A protein surface that mixes charged and oily side chains poses a double problem: a binder must cover the oily parts without stripping water from charges it cannot pair. The site here, on a bacterial copper chaperone, is such a surface, with acidic and nonpolar residues spread over helices and a neighbouring strand. The binder is a nanobody with three binding loops, CDR1 to CDR3.

Target sequence: MKEKVFNVSGMKCKHCVMTVTEAVSEVEGVQSCDVSLEKGTVTVKFDDTVDESEISSAIKEEGFGVA

Starting nanobody: EVQLVESGGGVVQPGGSLRLSCAASGFPYDFGIMYWYRQAAGIERELIASITSRGRAKYVDSVKGRFTISRDNSENTMYLQMNSLRAEDTGLYYCAKRHVYEIGGRVYSSPDFDVWGQGTLVTVSS

Predicted starting complex, target first:
Amino acid sequence: MKEKVFNVSGMKCKHCVMTVTEAVSEVEGVQSCDVSLEKGTVTVKFDDTVDESEISSAIKEEGFGVA
Amino acid sequence: EVQLVESGGGVVQPGGSLRLSCAASGFPYDFGIMYWYRQAAGIERELIASITSRGRAKYVDSVKGRFTISRDNSENTMYLQMNSLRAEDTGLYYCAKRHVYEIGGRVYSSPDFDVWGQGTLVTVSS
């Protein structure tokens, strides 16, 4: 079980946060997703078999930046 | 409170078609991935298709080209169009939706929050 905090830019409202949450949840092996609009962060717990680049790519595909 | 209700199952001949519906109620948001699973007797429930609130669909290989998932967010309803049905498609079909919780300015999601329907039976028999 791995955990990573992604710094995500472009989340301006609740709709954006919900969109990011959905995109991260689409990645197979994600066990939890905790998105903070205030901090601009996405904290993800995921199986060891998941490459974190899959998560960052999912966020980017929805139009948000990932640091 | 939150609920998913499947409908549209039935008995059909091989090569036939069925359209399943999954009506969602009680969810505070239209966000959340929706899924179709199926379970044949003696087998674990398997994911067969998923669709995001923005309309991006995914399918397992065994149903690609035959099944089409769609979603109407204004009706809070997901559909599964099943064409060219085969005997091996027989099973109990469940829908599921990823529930998303919001507390303050934070949003949480996990597979543990998935909401499941009761299932609708599809029988493909010659």

Residues are numbered sequentially along each chain, not by an antibody scheme, and every mutation is in the binder. All structures and outcomes are computed predictions, and none has been checked by experiment.

## Step 1: Lys58 to Asn

After the mutation of Lys58 to Asn, does binding to the target go down?

Result: Yes, predicted binding goes down. Lys58, in CDR2, rests against the target's Glu26 and forms a salt bridge with it, a pairing of opposite charges. Asn is shorter and neutral, which may explain the loss, though the mutant cannot be placed reliably on the target. Lys58 stays.

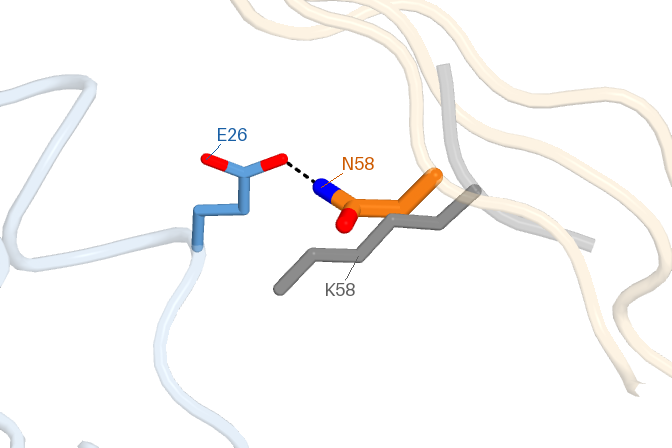
Lys58 to Asn near the target's Glu26, with the old side chain in gray, the new one in orange and target residues in blue. In every panel, a dashed line is a polar contact in that particular model; the discussion ignores those that don't recur across predictions.

## Step 2: Val100 to Ile

Should we worry that Val100 to Ile might wreck binding?

Result: No, it is expected to enhance it. In CDR3, Val100 touches the target's Met18, whereas Ile100 lies against Thr21 on the same helix. Ile keeps the branched, oily character of Val and adds a carbon, which probably fills the space better. This becomes the best design so far.

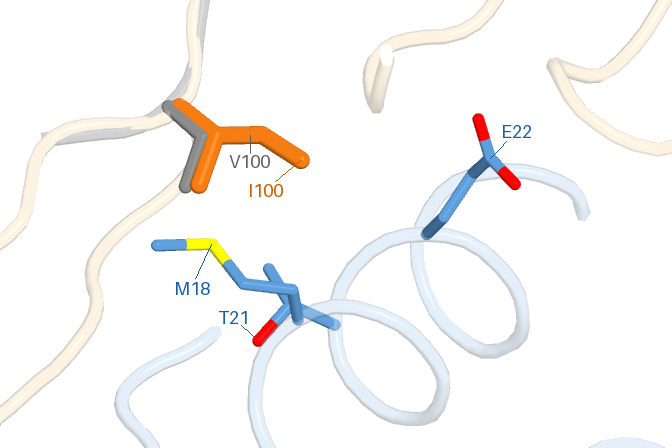
Val100 to Ile, with the target's Met18, Thr21 and Glu22.

## Step 3: Thr52 to Arg and Ser53 to Leu

Do Thr52 to Arg and Ser53 to Leu together push affinity up or down?

Result: Down, by prediction. In CDR2, Thr52 touches the target's Glu26, while Ser53 hydrogen-bonds to the target's Glu22 through both backbone and side chain. Leu has no hydroxyl to offer, and both replacements are bulkier. With no dependable model of the mutant complex, the blame cannot be divided, and neither is kept.

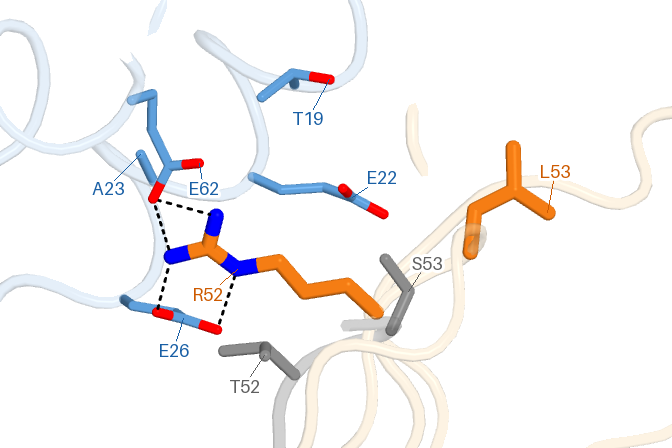
Thr52 to Arg and Ser53 to Leu, with target residues including Glu22, Glu26 and Glu62.

## Step 4: Ile33 to Pro

Does Ile33 to Pro improve binding to the target?

Result: No, it makes modelled binding worse. Ile33, in CDR1, spans the target's Glu22, Ser25 and Glu26, while Pro reaches only the glutamates. Elsewhere, binder Arg56 gains a salt bridge to target Glu61 and binder Ile100 meets target Glu22, but binder Glu102 leaves target Met18. The Pro ring may fit less well or constrain the backbone, and Ile33 stays.

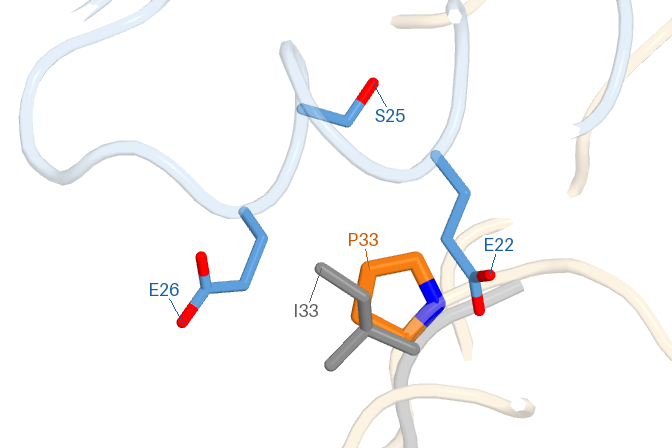
Ile33 to Pro, with the target's Glu22, Ser25 and Glu26.

## Step 5: Lys58 to Gly

Can you tell whether Lys58 to Gly improves this binder's affinity?

Result: Predicted affinity drops sharply. Gly has no side chain to pair with or lean on the target's Glu26, and no trustworthy bound arrangement emerges. Added backbone flexibility may compound the loss of charge. The mutation is discarded.

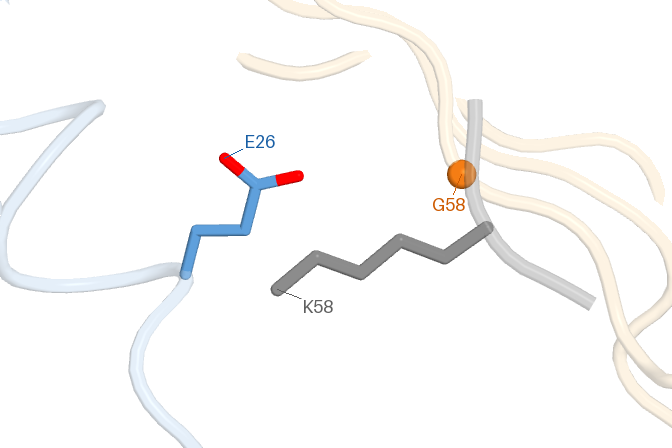
Lys58 to Gly, with the target's Glu26.

## Step 6: Lys58 to Phe

What does Lys58 to Phe do to affinity for the target?

Result: It lowers the computed affinity. The salt bridge to the target's Glu26 disappears, and the ring finds no lasting contact. Binder Arg106 also ends up near a like charge, target Lys39. Since small, polar and aromatic replacements all lose, the positive charge and reach of Lys seem to matter, and it stays.

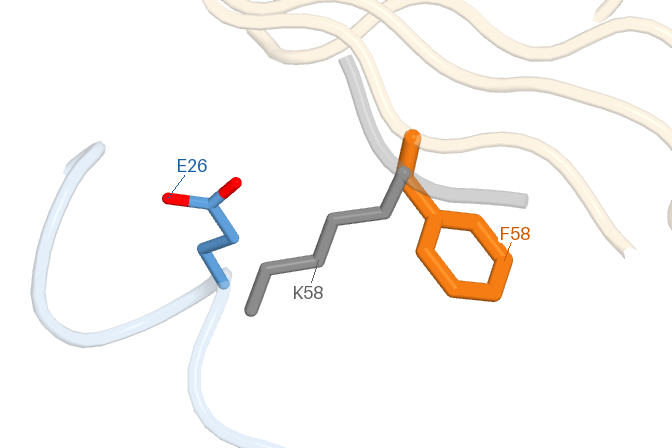
Lys58 to Phe, with the target's Glu26.

## Step 7: Ser109 to Leu

Does binding fall once Ser109 is mutated to Leu?

Result: Yes, it is predicted to fall. Ser109, in CDR3, hydrogen-bonds to the target's Ser25 and pairs its backbone with that of the target's Cys33. Leu may be too large for a spot where the backbones come so close, although the mutant's placement is too uncertain to show this. Leu is not kept.

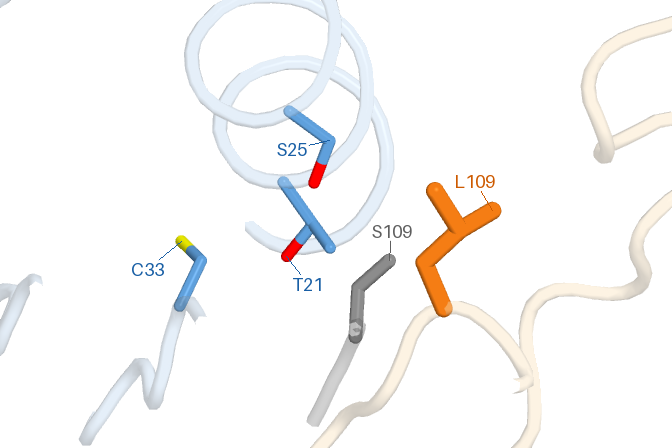
Ser109 to Leu, with the target's Thr21, Ser25 and Cys33.

## Step 8: Ser109 to Thr

Is there reason to fear that Ser109 to Thr will damage binding?

Result: No, binding is predicted to improve. Thr keeps the backbone bond to the target's Cys33 and trades the hydrogen bond with Ser25 for packing against Thr21. Binder Ile100 gains contact with target Glu22, while binder Ile33 loses target Ser25. An added methyl group apparently fits where Leu does not. The best design so far now carries Ile100 and Thr109.

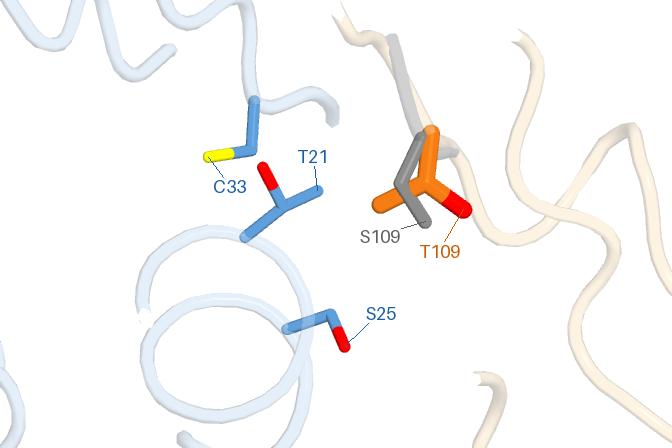
Ser109 to Thr, with the target's Thr21, Ser25 and Cys33.

## Step 9: Pro111 to Leu

In your opinion, does Pro111 to Leu move affinity up or down?

Result: Far down, in the prediction. Like Pro, Leu at this CDR3 position touches the target's Gln31, and it even adds a backbone hydrogen bond there. Binder Ile33 also regains target Ser25. However, the binder loses the Lys58 salt bridge, along with the packing of Phe31 on target Thr19 and Ile100 on target Thr21. The rigid Pro may hold the loop in a shape that seats the whole binder, and it stays.

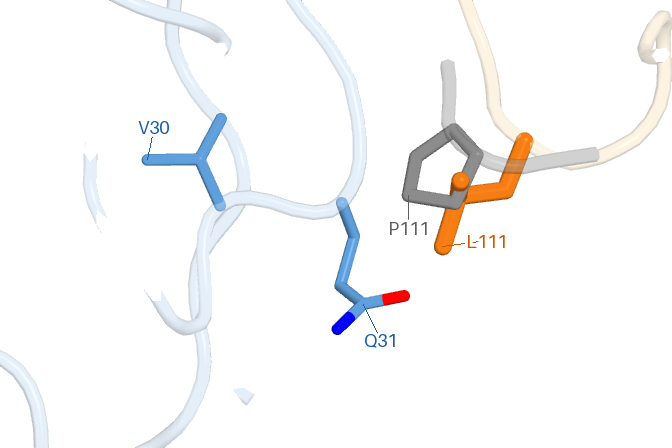
Pro111 to Leu, with the target's Val30 and Gln31.

## Step 10: His99 to Leu

Does His99 to Leu strengthen binding?

Result: No, it weakens predicted binding. Neither residue at this CDR3 position keeps a steady hold on the target, so the contacts do not explain the outcome. His99 is retained.

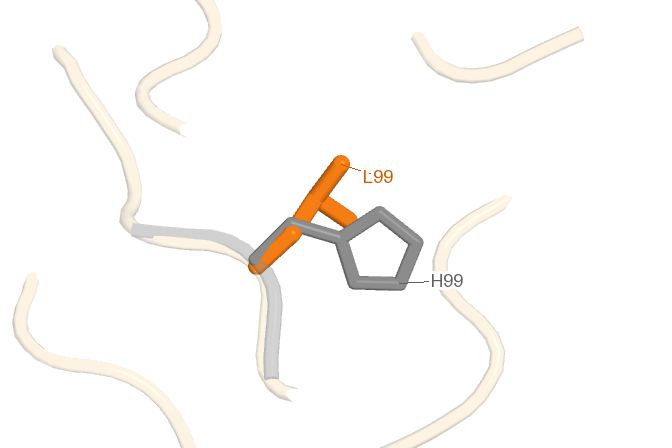
His99 to Leu, with no target residue near enough to be drawn.

## Step 11: Ile33 to Tyr

Would you expect Ile33 to Tyr to improve affinity?

Result: No, modelled affinity drops steeply. Ile33 now lies against the target's Glu22 and Glu26. Tyr keeps Glu26 and hydrogen-bonds to its backbone, but gives up Glu22. Taken with the Pro result, this suggests that the size and shape of Ile count for more than an added polar bond. Tyr is dropped.

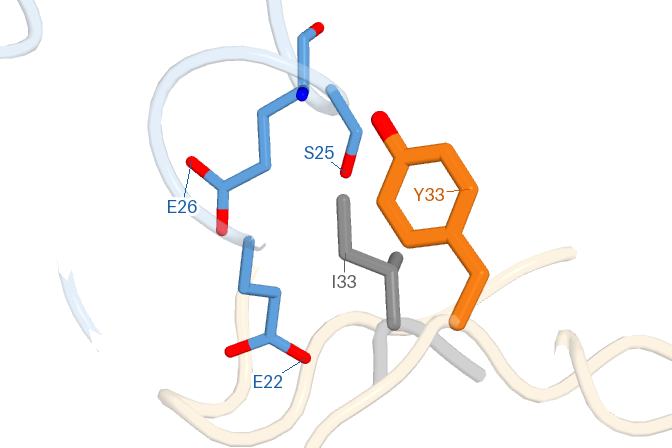
Ile33 to Tyr, with the target's Glu22, Ser25 and Glu26.

## Step 12: Lys58 to His and Thr109 to Ser

What do Lys58 to His and Thr109 to Ser together do to affinity?

Result: They lower predicted affinity. His, mostly uncharged at neutral pH, loses the salt bridge to the target's Glu26. Ser109 gives up target Thr21 and bonds again to target Ser25, which binder Ile33 also touches once more. Earlier steps suggest that both mutations cost something, and neither is carried forward.

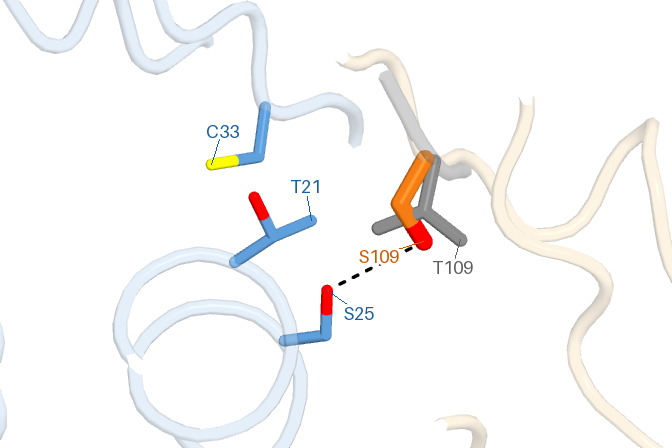
Thr109 to Ser, with the target's Thr21, Ser25 and Cys33.

## Step 13: Arg98 to Asn and Tyr108 to Ile

After Arg98 to Asn and Tyr108 to Ile, does binding go down?

Result: No, predicted binding goes up instead. Both lie in CDR3. Position 98 only grazes the target's Ser25 before and after, and Ile108 rests on the target's Asp34 as Tyr did. A backbone bond between binder Gly105 and target Leu37 is even lost. The contacts do not explain the gain, and neither mutation can be credited alone. Both join the best design so far.

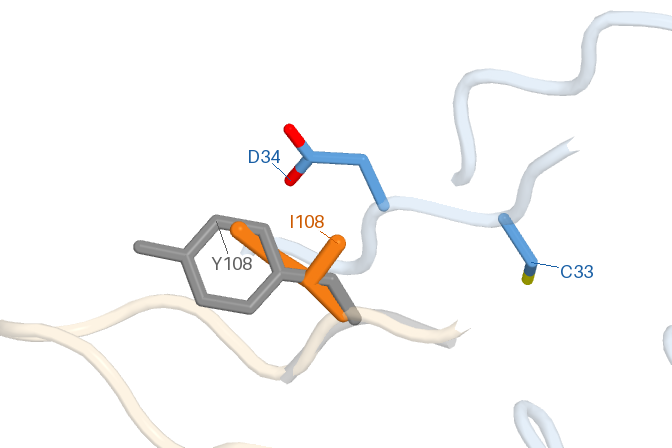
Tyr108 to Ile, with the target's Cys33 and Asp34.

## Step 14: Pro111 to Ala

Should we be concerned that Pro111 to Ala might spoil binding?

Result: Yes, binding is predicted to worsen greatly. Ala keeps contact with the target's Gln31 and adds a backbone bond to it, while binder Ile33 and Arg106 pick up target Ser25 and Ser36, respectively. Those gains cannot account for a loss. With both Ala and Leu faring badly, the missing Pro ring is the likelier cause, and Pro111 stays.

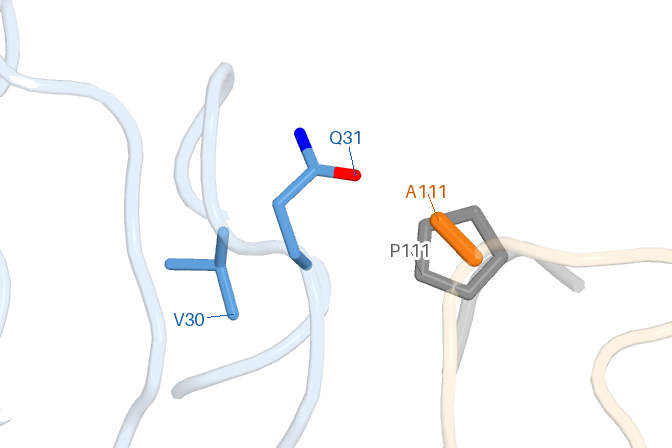
Pro111 to Ala, with the target's Val30 and Gln31.

## Step 15: Tyr29 to Phe and Ser110 to Gly

Which way do Tyr29 to Phe and Ser110 to Gly push affinity?

Result: Down, by a large predicted margin. In CDR1, Tyr29 leans on the target's Met18 but Phe does not, and nearby Phe31 loses target Thr19. In CDR3, Ser110 hydrogen-bonds to the backbone of target Gln31 and touches target Ser32, whereas Gly only brushes them. Each mutation removes a hydroxyl, and either could be responsible. Both are discarded.

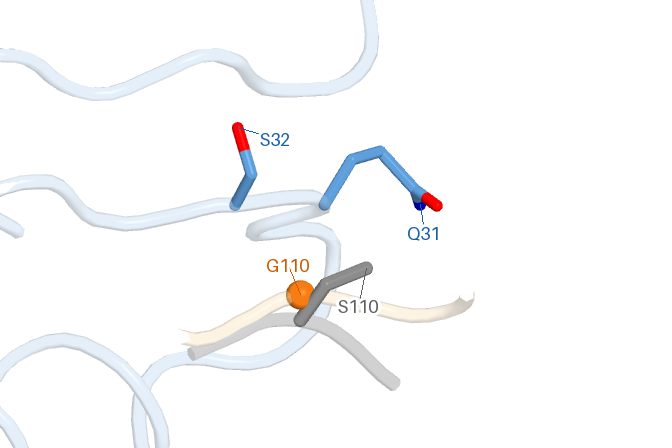
Ser110 to Gly, with the target's Gln31 and Ser32.

## Step 16: Tyr29 to Asp and Gly32 to Arg

Do Tyr29 to Asp and Gly32 to Arg improve binding?

Result: No, they make computed binding far worse. In CDR1, Tyr29 covers the target's Met18, and the Gly32 backbone hydrogen-bonds to the target's Glu22. Asp would put a charge beside an oily residue, and Arg may crowd a close approach despite its attractive charge. These are inferences, since the mutant has no reliable bound structure. Neither mutation is kept.

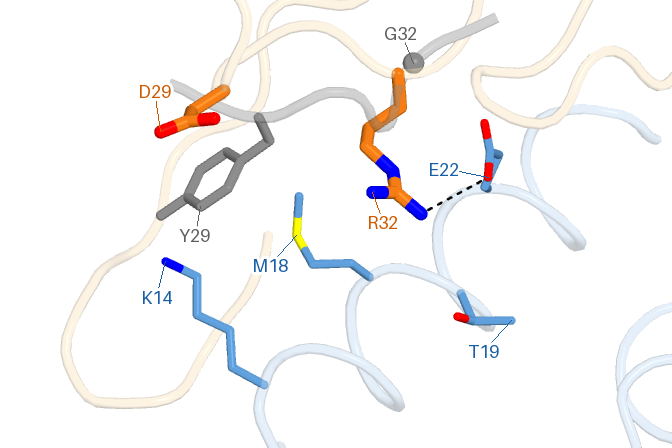
Tyr29 to Asp and Gly32 to Arg, with the target's Lys14, Met18, Thr19 and Glu22.

## The overall best design

The best design comes from step 13 and carries Arg98 to Asn, Val100 to Ile, Tyr108 to Ile and Ser109 to Thr, all in CDR3. It is predicted to bind far better than the start, and its interface is modelled with confidence.

Final sequence: EVQLVESGGGVVQPGGSLRLSCAASGFPYDFGIMYWYRQAAGIERELIASITSRGRAKYVDSVKGRFTISRDNSENTMYLQMNSLRAEDTGLYYCAKNHIYEIGGRVITSPDFDVWGQGTLVTVSS

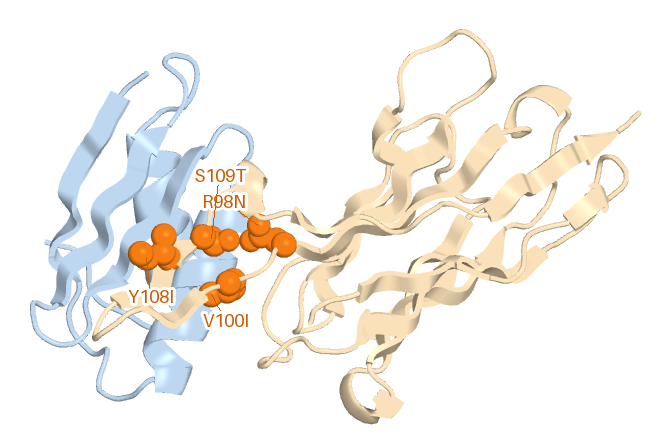
The whole final complex, with the target in pale blue, the binder in pale orange and the side chains that differ from the start as orange spheres.

## What this target wants from a binder

The predictions favor positive charges facing the target's acidic residues. Binder Lys58, paired with target Glu26, is the best-supported case. The model also pairs binder Arg54 and Arg56 with target Glu62, binder Arg106 with target Asp34 and, with the signs reversed, binder Glu102 with target Lys14, though no step tests these.

Along the target helix bearing Met18, Thr21 and Glu22, they favor well-fitted packing from the binder's aromatic Tyr29 and Phe31 and branched Ile33 and Ile100, with small Gly32 and Ser53 supplying hydrogen bonds. Along the target strand, they favor backbone pairing through the binder's Val107 and Thr109, followed by the hydroxyl of Ser110 and the rigid Pro111. Binder Asn98 and Ile108 are supported only as a pair, and His99 is preferred to Leu despite lacking a steady contact.

The predictions argue against neutralizing binder position 58, replacing Pro111, putting a ring at position 33, or bringing bulky side chains into the small positions close to the target. Where a single mutation helps, it adds just one carbon to a residue already at the interface.